Side-chain swaps in a minibinder against a Flavobacteriia nuclear transport factor 2 family protein

The binder covered a face of β-sheet on a nuclear transport factor 2 family protein from Flavobacteriia, together with neighbouring loops and part of a helix. This surface presented tryptophans and valines among charged and polar side chains, and the 64-residue binder lay across it as two helices.

Target sequence: MMKRTILFLFAAGLLFSCTASTENKTQKIAENYLDLFSKRKELDRILSFYSADFEYRNVSFESDTNDPKFLFEQFYGWKDQNFKYQTDQSIEIRKIVTNDSTIVVTGKSMPYTYNGKPVEGNEFVIWLDLDKDYKIKKQTDWFDYPMEEIIEAYNLKNSFKIQ

Starting binder sequence: MTLEEADKKYKKANKEAAKEFEEALDSNTGMSDEELGEFFEKLPKKLLKEAKKLVAEVQEDEKQ

Structure prediction before any mutation:
């Protein structure tokens, strides 16, 4: 009796605080996406979340791309042998905020090595904008990368200018 | 400055920015999604300017 009453109250609260089934769908999309993101194994599966008209910007590196495969292979290092996480999960989620067409995720990456050097992990924000088909049409990332990684990224982008 | 000093300063700035953004998310103080998104994009601009400054300082010291 009491468990059923609590469940009904929670369901009613969700209906009042979460308008429309689209918010519930966006939340589930976020959870499925982030599970794949954390496990770093099913590239074709996570790429399927992306719109053909996709735009990406990494504000920490001043980088962009329209290619989600490049994003995962190069910026996230899913094919980079110099990245090695200490656990089976690459991220710890702190907060997921969703509405009808937006997903905002905050958290930290799990500890890893980069070029053989240990890193405790990065605070991050990932902002996903969905199109009408619930595919990711725009993504904006912020990670608090170690300064060494920032310097390396700038040197690669501006090697002729830094001389 | 040393790379370690620059990293510490950058990490501190990033942590403060992340806290500020999460407080904006929690408060939901009448910002529309568009306003909150614009706030999110503007916040890293300060951090990018700081990162460029620190990169230059580290690179100069390392050439000494």
């Amino acid at each position: 009796m009491m468990k059923r009453t609590i469940l009904f109250l929670f369901a009613a609260g969700l209906l009042f605080s979460c308008t429309a089934s689209t918010e519930n769908k966006t939340q589930k999309i976020a959870e499925n996406y982030l599970d794949l993101f954390s496990k770093r194994k099913e590239l074709d599966r996570i790429l399927s979340f992306y719109s053909a008209d996709f735009e990406y910007r990494n504000v920490s590196f001043e980088s962009d791309t329209n290619d989600p495969k490049f994003l995962f292979e190069q910026f996230y290092g899913w094919k980079d042998q110099n990245f090695k996480y200490q656990t089976d999960q690459s991220i710890e989620i702190r907060k997921i905020v969703t509405n009808d067409s937006t997903i905002v995720v905050t958290g930290k990456s799990m500890p890893y090595t980069y070029n053989g050097k240990p890193v405790e992990g990065n605070e991050f924000v990932i902002w996903l904008d969905l199109d009408k088909d619930y595919k990711i049409k725009k993504q904006t990332d912020w990670f608090d990368y170690p300064m060494e990684e920032i310097i390396e990224a700038y040197n690669l982008k501006n090697s002729f200018k830094i001389q | 400055m040393t790379l370690e000093e620059a990293d510490k300063k950058y990490k501190k700035a990033n942590k403060e920015a992340a806290k500020e953004f999460e407080e904006a998310l929690d408060s939901n103080t009448g910002m529309s999604d568009e306003e909150l998104g614009e706030f999110f994009e503007k916040l890293p601009k300060k951090l990018l300017k700081e990162a460029k400054k620190l990169v230059a300082e580290v690179q100069e010291d390392e050439k000494q």

All structures were modelled rather than measured, so every effect on binding should be read as a prediction. Each variant was made from and compared with the working design, the best binder up to that point.

1. F40D/K52E changed binder Phe40, which rested on target Val125, Trp127, Thr140 and Trp142, and binder Lys52, which paired with target Glu62 and touched Tyr154. The variant came out behind in the prediction. It could not be placed reliably on the target. A carboxylate on the hydrophobic patch, repulsion from Glu62, or both may have been responsible.

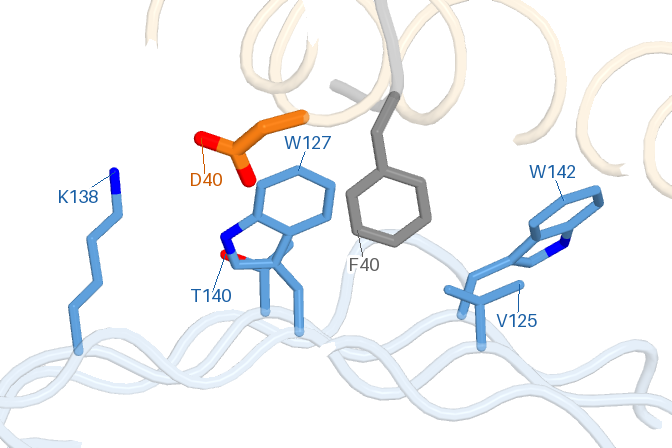
F40D laid onto the earlier design's pose, with the old side chain gray, the new one orange, and target Val125, Trp127, Thr140 and Trp142 blue. The close-ups each come from a single predicted structure, whose polar contacts are dashed; the description keeps to bonds found in a majority of the models.

2. K11M/A17D altered the binder's first helix, where Lys11 bonded to target Asn122 and Asp144, and Ala17 lay against target Trp142. By the score it was inferior. Its binding position was uncertain, but lost polar bonds or a charge beside the tryptophan were plausible causes.

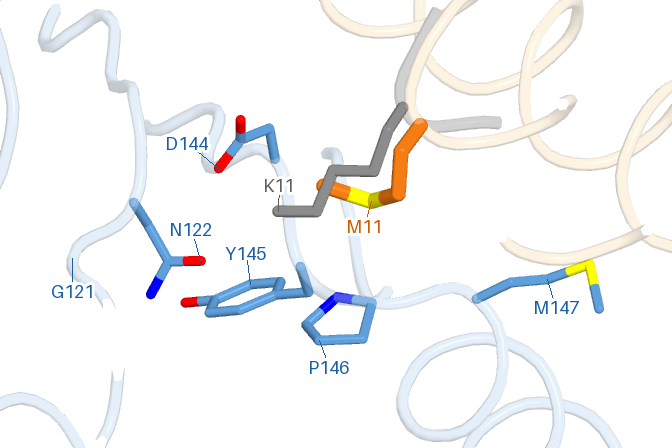
K11M with target Asn122, Asp144 and Tyr145.

3. E22Q/L43F replaced binder Glu22, salt-bridged to target Arg94 and hydrogen-bonded to Thr106, and binder Leu43, which grazed target Trp142. The prediction put this pair behind. No dependable pose emerged, leaving both the missing charge and the added bulk as possible reasons.

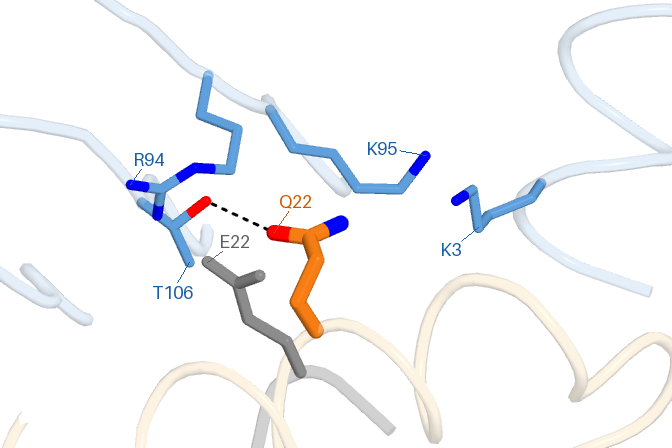
E22Q with target Arg94, Lys95 and Thr106.

4. K63A shortened a lysine near the binder's C-terminus that had no lasting target contact. The variant was about level by the score and was not kept. Alanine also stayed clear of the target, which probably explained the indifference.

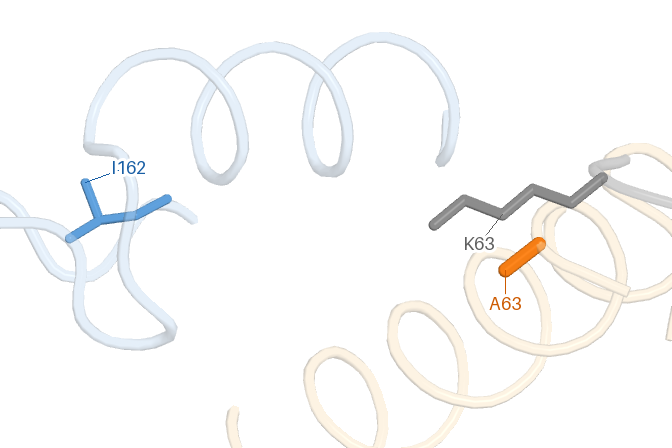
K63A with target Ile162.

5. G37K/A51K placed lysines on the binder's second helix, where Gly37 brushed target Trp127 and Ala51 had no consistent partner. It came out ahead in the prediction and became the working design. Binder Lys37 lay on Trp127 and paired with target Asp129, although close to the like charge of target Lys138. Binder Lys51 paired with target Glu62, hydrogen-bonded to the Ser60 backbone and touched Ile150. Either lysine may have helped by combining hydrocarbon packing with a complementary charge.

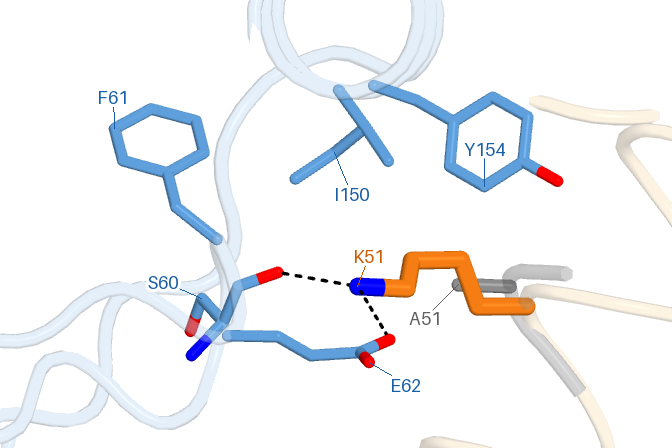
A51K with target Ser60, Glu62 and Ile150.

6. A6I enlarged binder Ala6, which only just reached target Met147. The result was inferior by the score. Isoleucine did settle against Met147, but binder Leu3 lost target Glu148, and binder Asn14 lost its hydrogen bond to target Trp142. The extra bulk may have shifted the first helix.

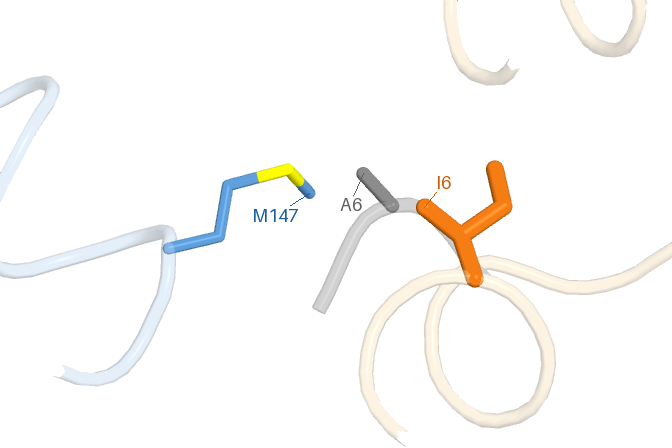
A6I with target Met147.

7. L25Y replaced a binder leucine seated on target Val97 and Val104. This swap came out behind in the prediction. Tyrosine met the same valines, while binder Lys11, Glu22 and Leu36 lost packing against target Asp144, Thr106 and Trp127, respectively. The ring was perhaps too large to fit without disturbing the interface.

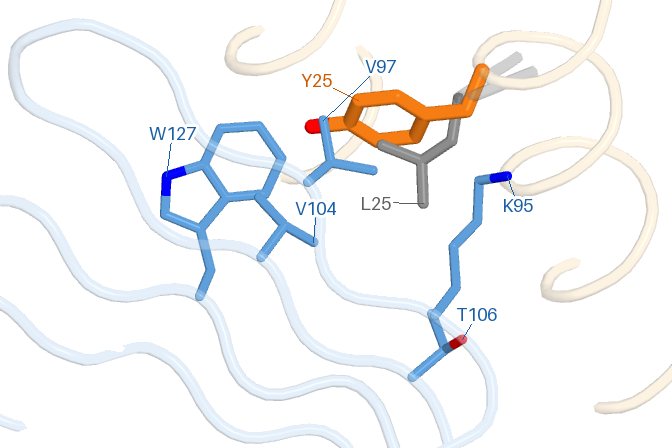
L25Y with target Val97 and Val104.

8. F40Y/L47Y introduced tyrosines at binder Phe40, on the sheet's hydrophobic patch, and Leu47, on target Trp142. The score marked the variant as inferior. Binder Tyr40 retained target Val125, Trp127 and Thr140 but not Trp142, Tyr47 found no stable contact, and binder Asn14 lost its bond to Trp142. Withdrawal from that tryptophan was the likely cost, though neither swap was tested alone.

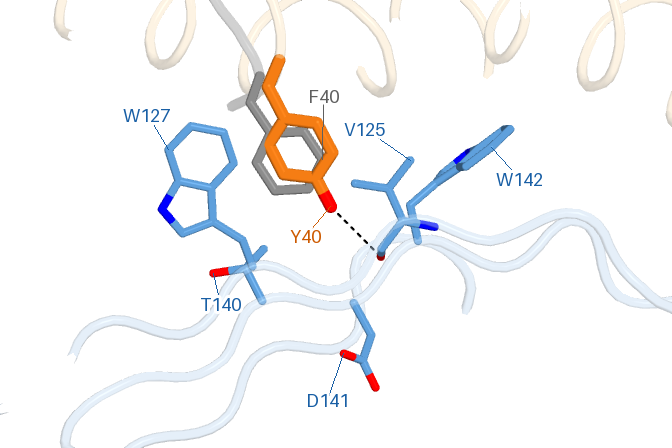
F40Y with target Val125, Trp127, Thr140 and Trp142.

9. E22G removed the binder side chain that bonded to target Arg94 and Thr106 and leaned on Lys95. In the prediction it fell behind. Glycine merely skimmed Lys95, and binder Leu36 lost target Trp127. The missing polar bonds probably mattered, as might glycine's poor helix propensity.

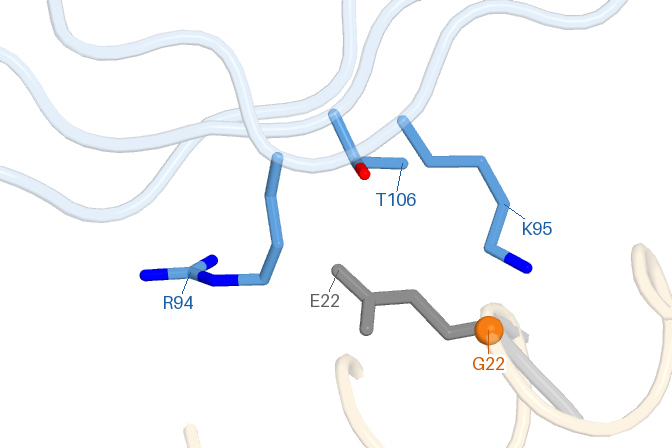
E22G with target Arg94, Lys95 and Thr106.

10. A6R put a long, charged side chain in place of binder Ala6, at the edge of target Met147. It proved inferior by the score. Arginine held no steady contact, and despite gains elsewhere, binder Leu3 lost target Glu148 and binder Leu36 lost target Trp127. Together with A6I, this suggested that the position suited a small residue.

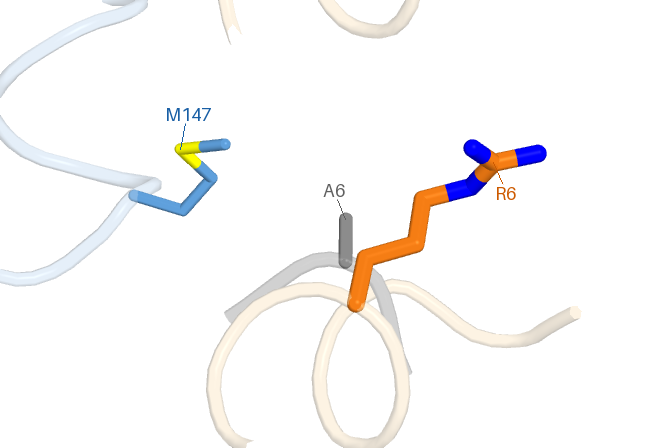
A6R with target Met147.

11. P44V exchanged a proline in the binder's second helix that touched target Val59. Superior by the score, the swap was carried forward. Valine preserved that contact, and binder Glu41 gained a salt bridge to target Arg57. Because proline interrupts helical hydrogen bonding, its removal may have steadied the helix and positioned Glu41 better.

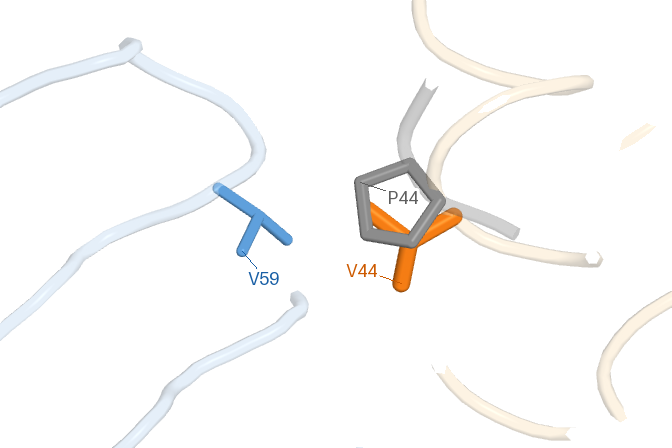
P44V with target Val59.

12. E22A/K37Q changed binder Glu22, still bonded to target Arg94 and Thr106, and binder Lys37, lying on target Trp127 near Lys138. The variant came out far behind in the prediction. Glutamine stayed on Trp127, whereas alanine made no sustained contact. Losing the glutamate probably contributed, as with E22G, but K37Q may have added to the large drop.

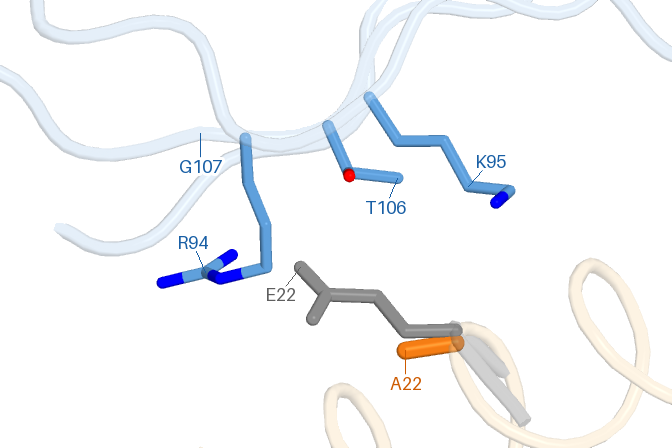
E22A with target Arg94, Lys95 and Thr106.

13. K15Q neutralized binder Lys15, which had no regular target partner. The prediction was essentially unchanged, and the working design kept its lysine. Glutamine made only glancing contact with target Glu123, consistent with a peripheral position.

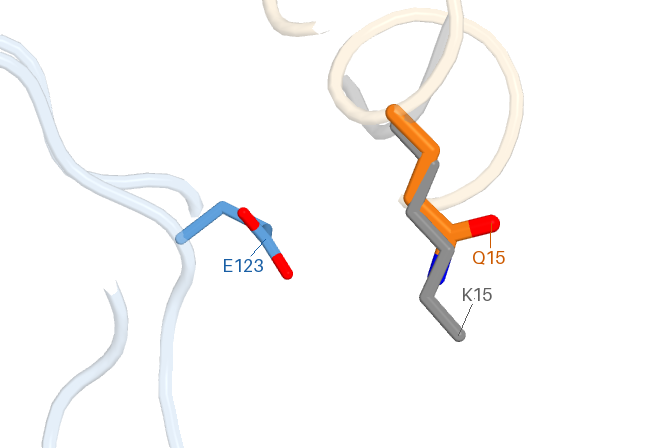
K15Q with target Glu123.

14. A18I/V55L enlarged binder Ala18, on target Trp142, and binder Val55, on target Ile151. The pair came out ahead in the prediction and entered the working design. Binder Ile18 kept Trp142 and extended to target Glu123, Phe124 and Val125, while binder Leu55 spanned target Met147 and Ile151. Binder Leu43 also closed onto Trp142. Fuller hydrophobic packing apparently outweighed some losses elsewhere, with each swap's share unresolved.

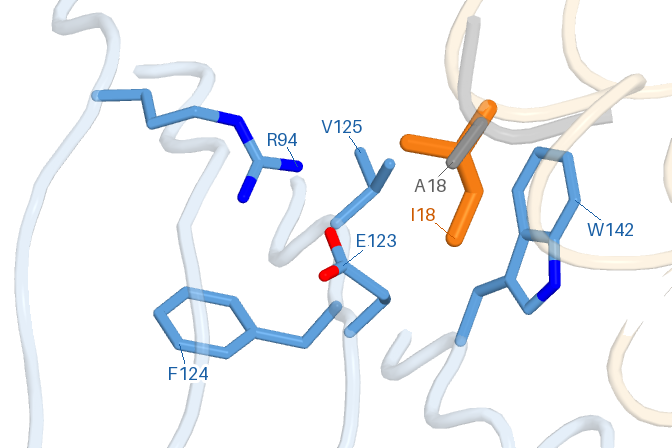
A18I with target Glu123, Phe124, Val125 and Trp142.

15. Y10F/L47Y altered binder Tyr10, against target Met147 and Ile150, and binder Leu47, against target Trp142. It roughly tied by the score and was not adopted. Binder Phe10 lost Ile150, while Tyr47 this time held Trp142, reached target Val59 and hydrogen-bonded to Ser60. Gains and losses here and elsewhere may have cancelled. Tyrosine at binder position 47 thus seemed tolerable in some settings.

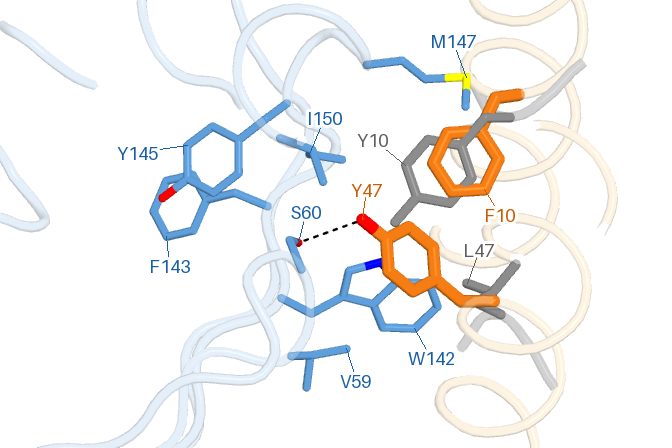
Y10F/L47Y with target Val59, Ser60, Trp142, Met147 and Ile150.

16. K11L/E22L substituted leucines for binder Lys11, bonded to target Asn122 and Asp144, and binder Glu22, bonded to target Arg94 and Thr106. This variant was inferior by the score. Binder Leu11 scarcely reached target Asp144 and Tyr145, and Leu22 rested on Arg94 and Thr106 without polar bonds. A new salt bridge from binder Asp26 to Arg94 apparently failed to compensate.

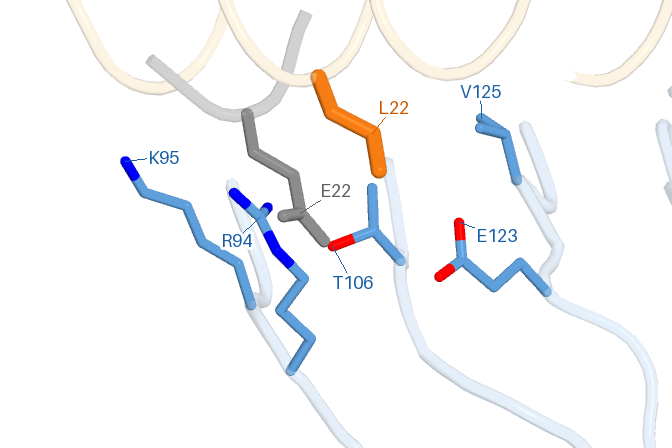
E22L with target Arg94, Lys95 and Thr106.

The best design overall carried A18I/G37K/P44V/A51K/V55L. It came out far ahead of the starting binder in the prediction, with a confidently modelled interface.

Final binder sequence: MTLEEADKKYKKANKEAIKEFEEALDSNTGMSDEELKEFFEKLVKKLLKEKKKLLAEVQEDEKQ

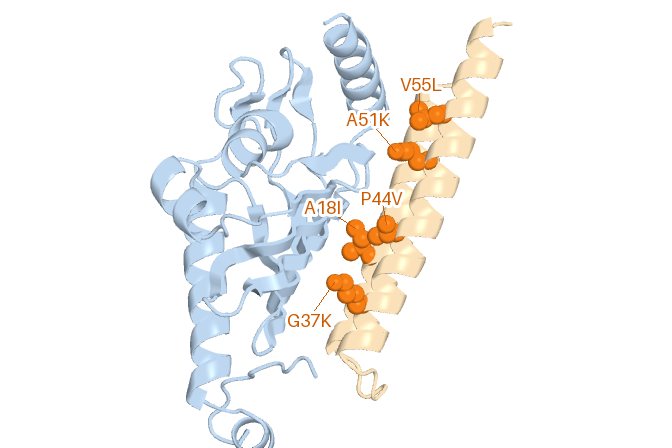
The final complex, with the target pale blue, the binder pale orange, and side chains that differ from the start as orange spheres.

The predictions favored a hydrophobic core over target Val125, Trp127 and Trp142, supplied by binder Phe21 and Phe40 with aliphatic Ala17, Ile18, Leu43 and Leu47. Binder Leu25 suited target Val97 and Val104 better than tyrosine did, and valine was preferred to proline at binder position 44. Binder Tyr10, Leu54 and Leu55 covered the target helix around Met147.

Around that core, the predictions favored complementary charges: binder Glu22 facing target Arg94, and binder Lys11, Lys37 and Lys51 facing target Asp144, Asp129 and Glu62, respectively. Every variant lacking Glu22 fell behind, while the evidence for these lysines, Ile18 and Leu55 came only from paired swaps. The predictions argued against enlarging binder Ala6 and, less certainly, against placing acids on the hydrophobic patch, trading salt bridges for nonpolar side chains, or loosening the packing around target Trp142.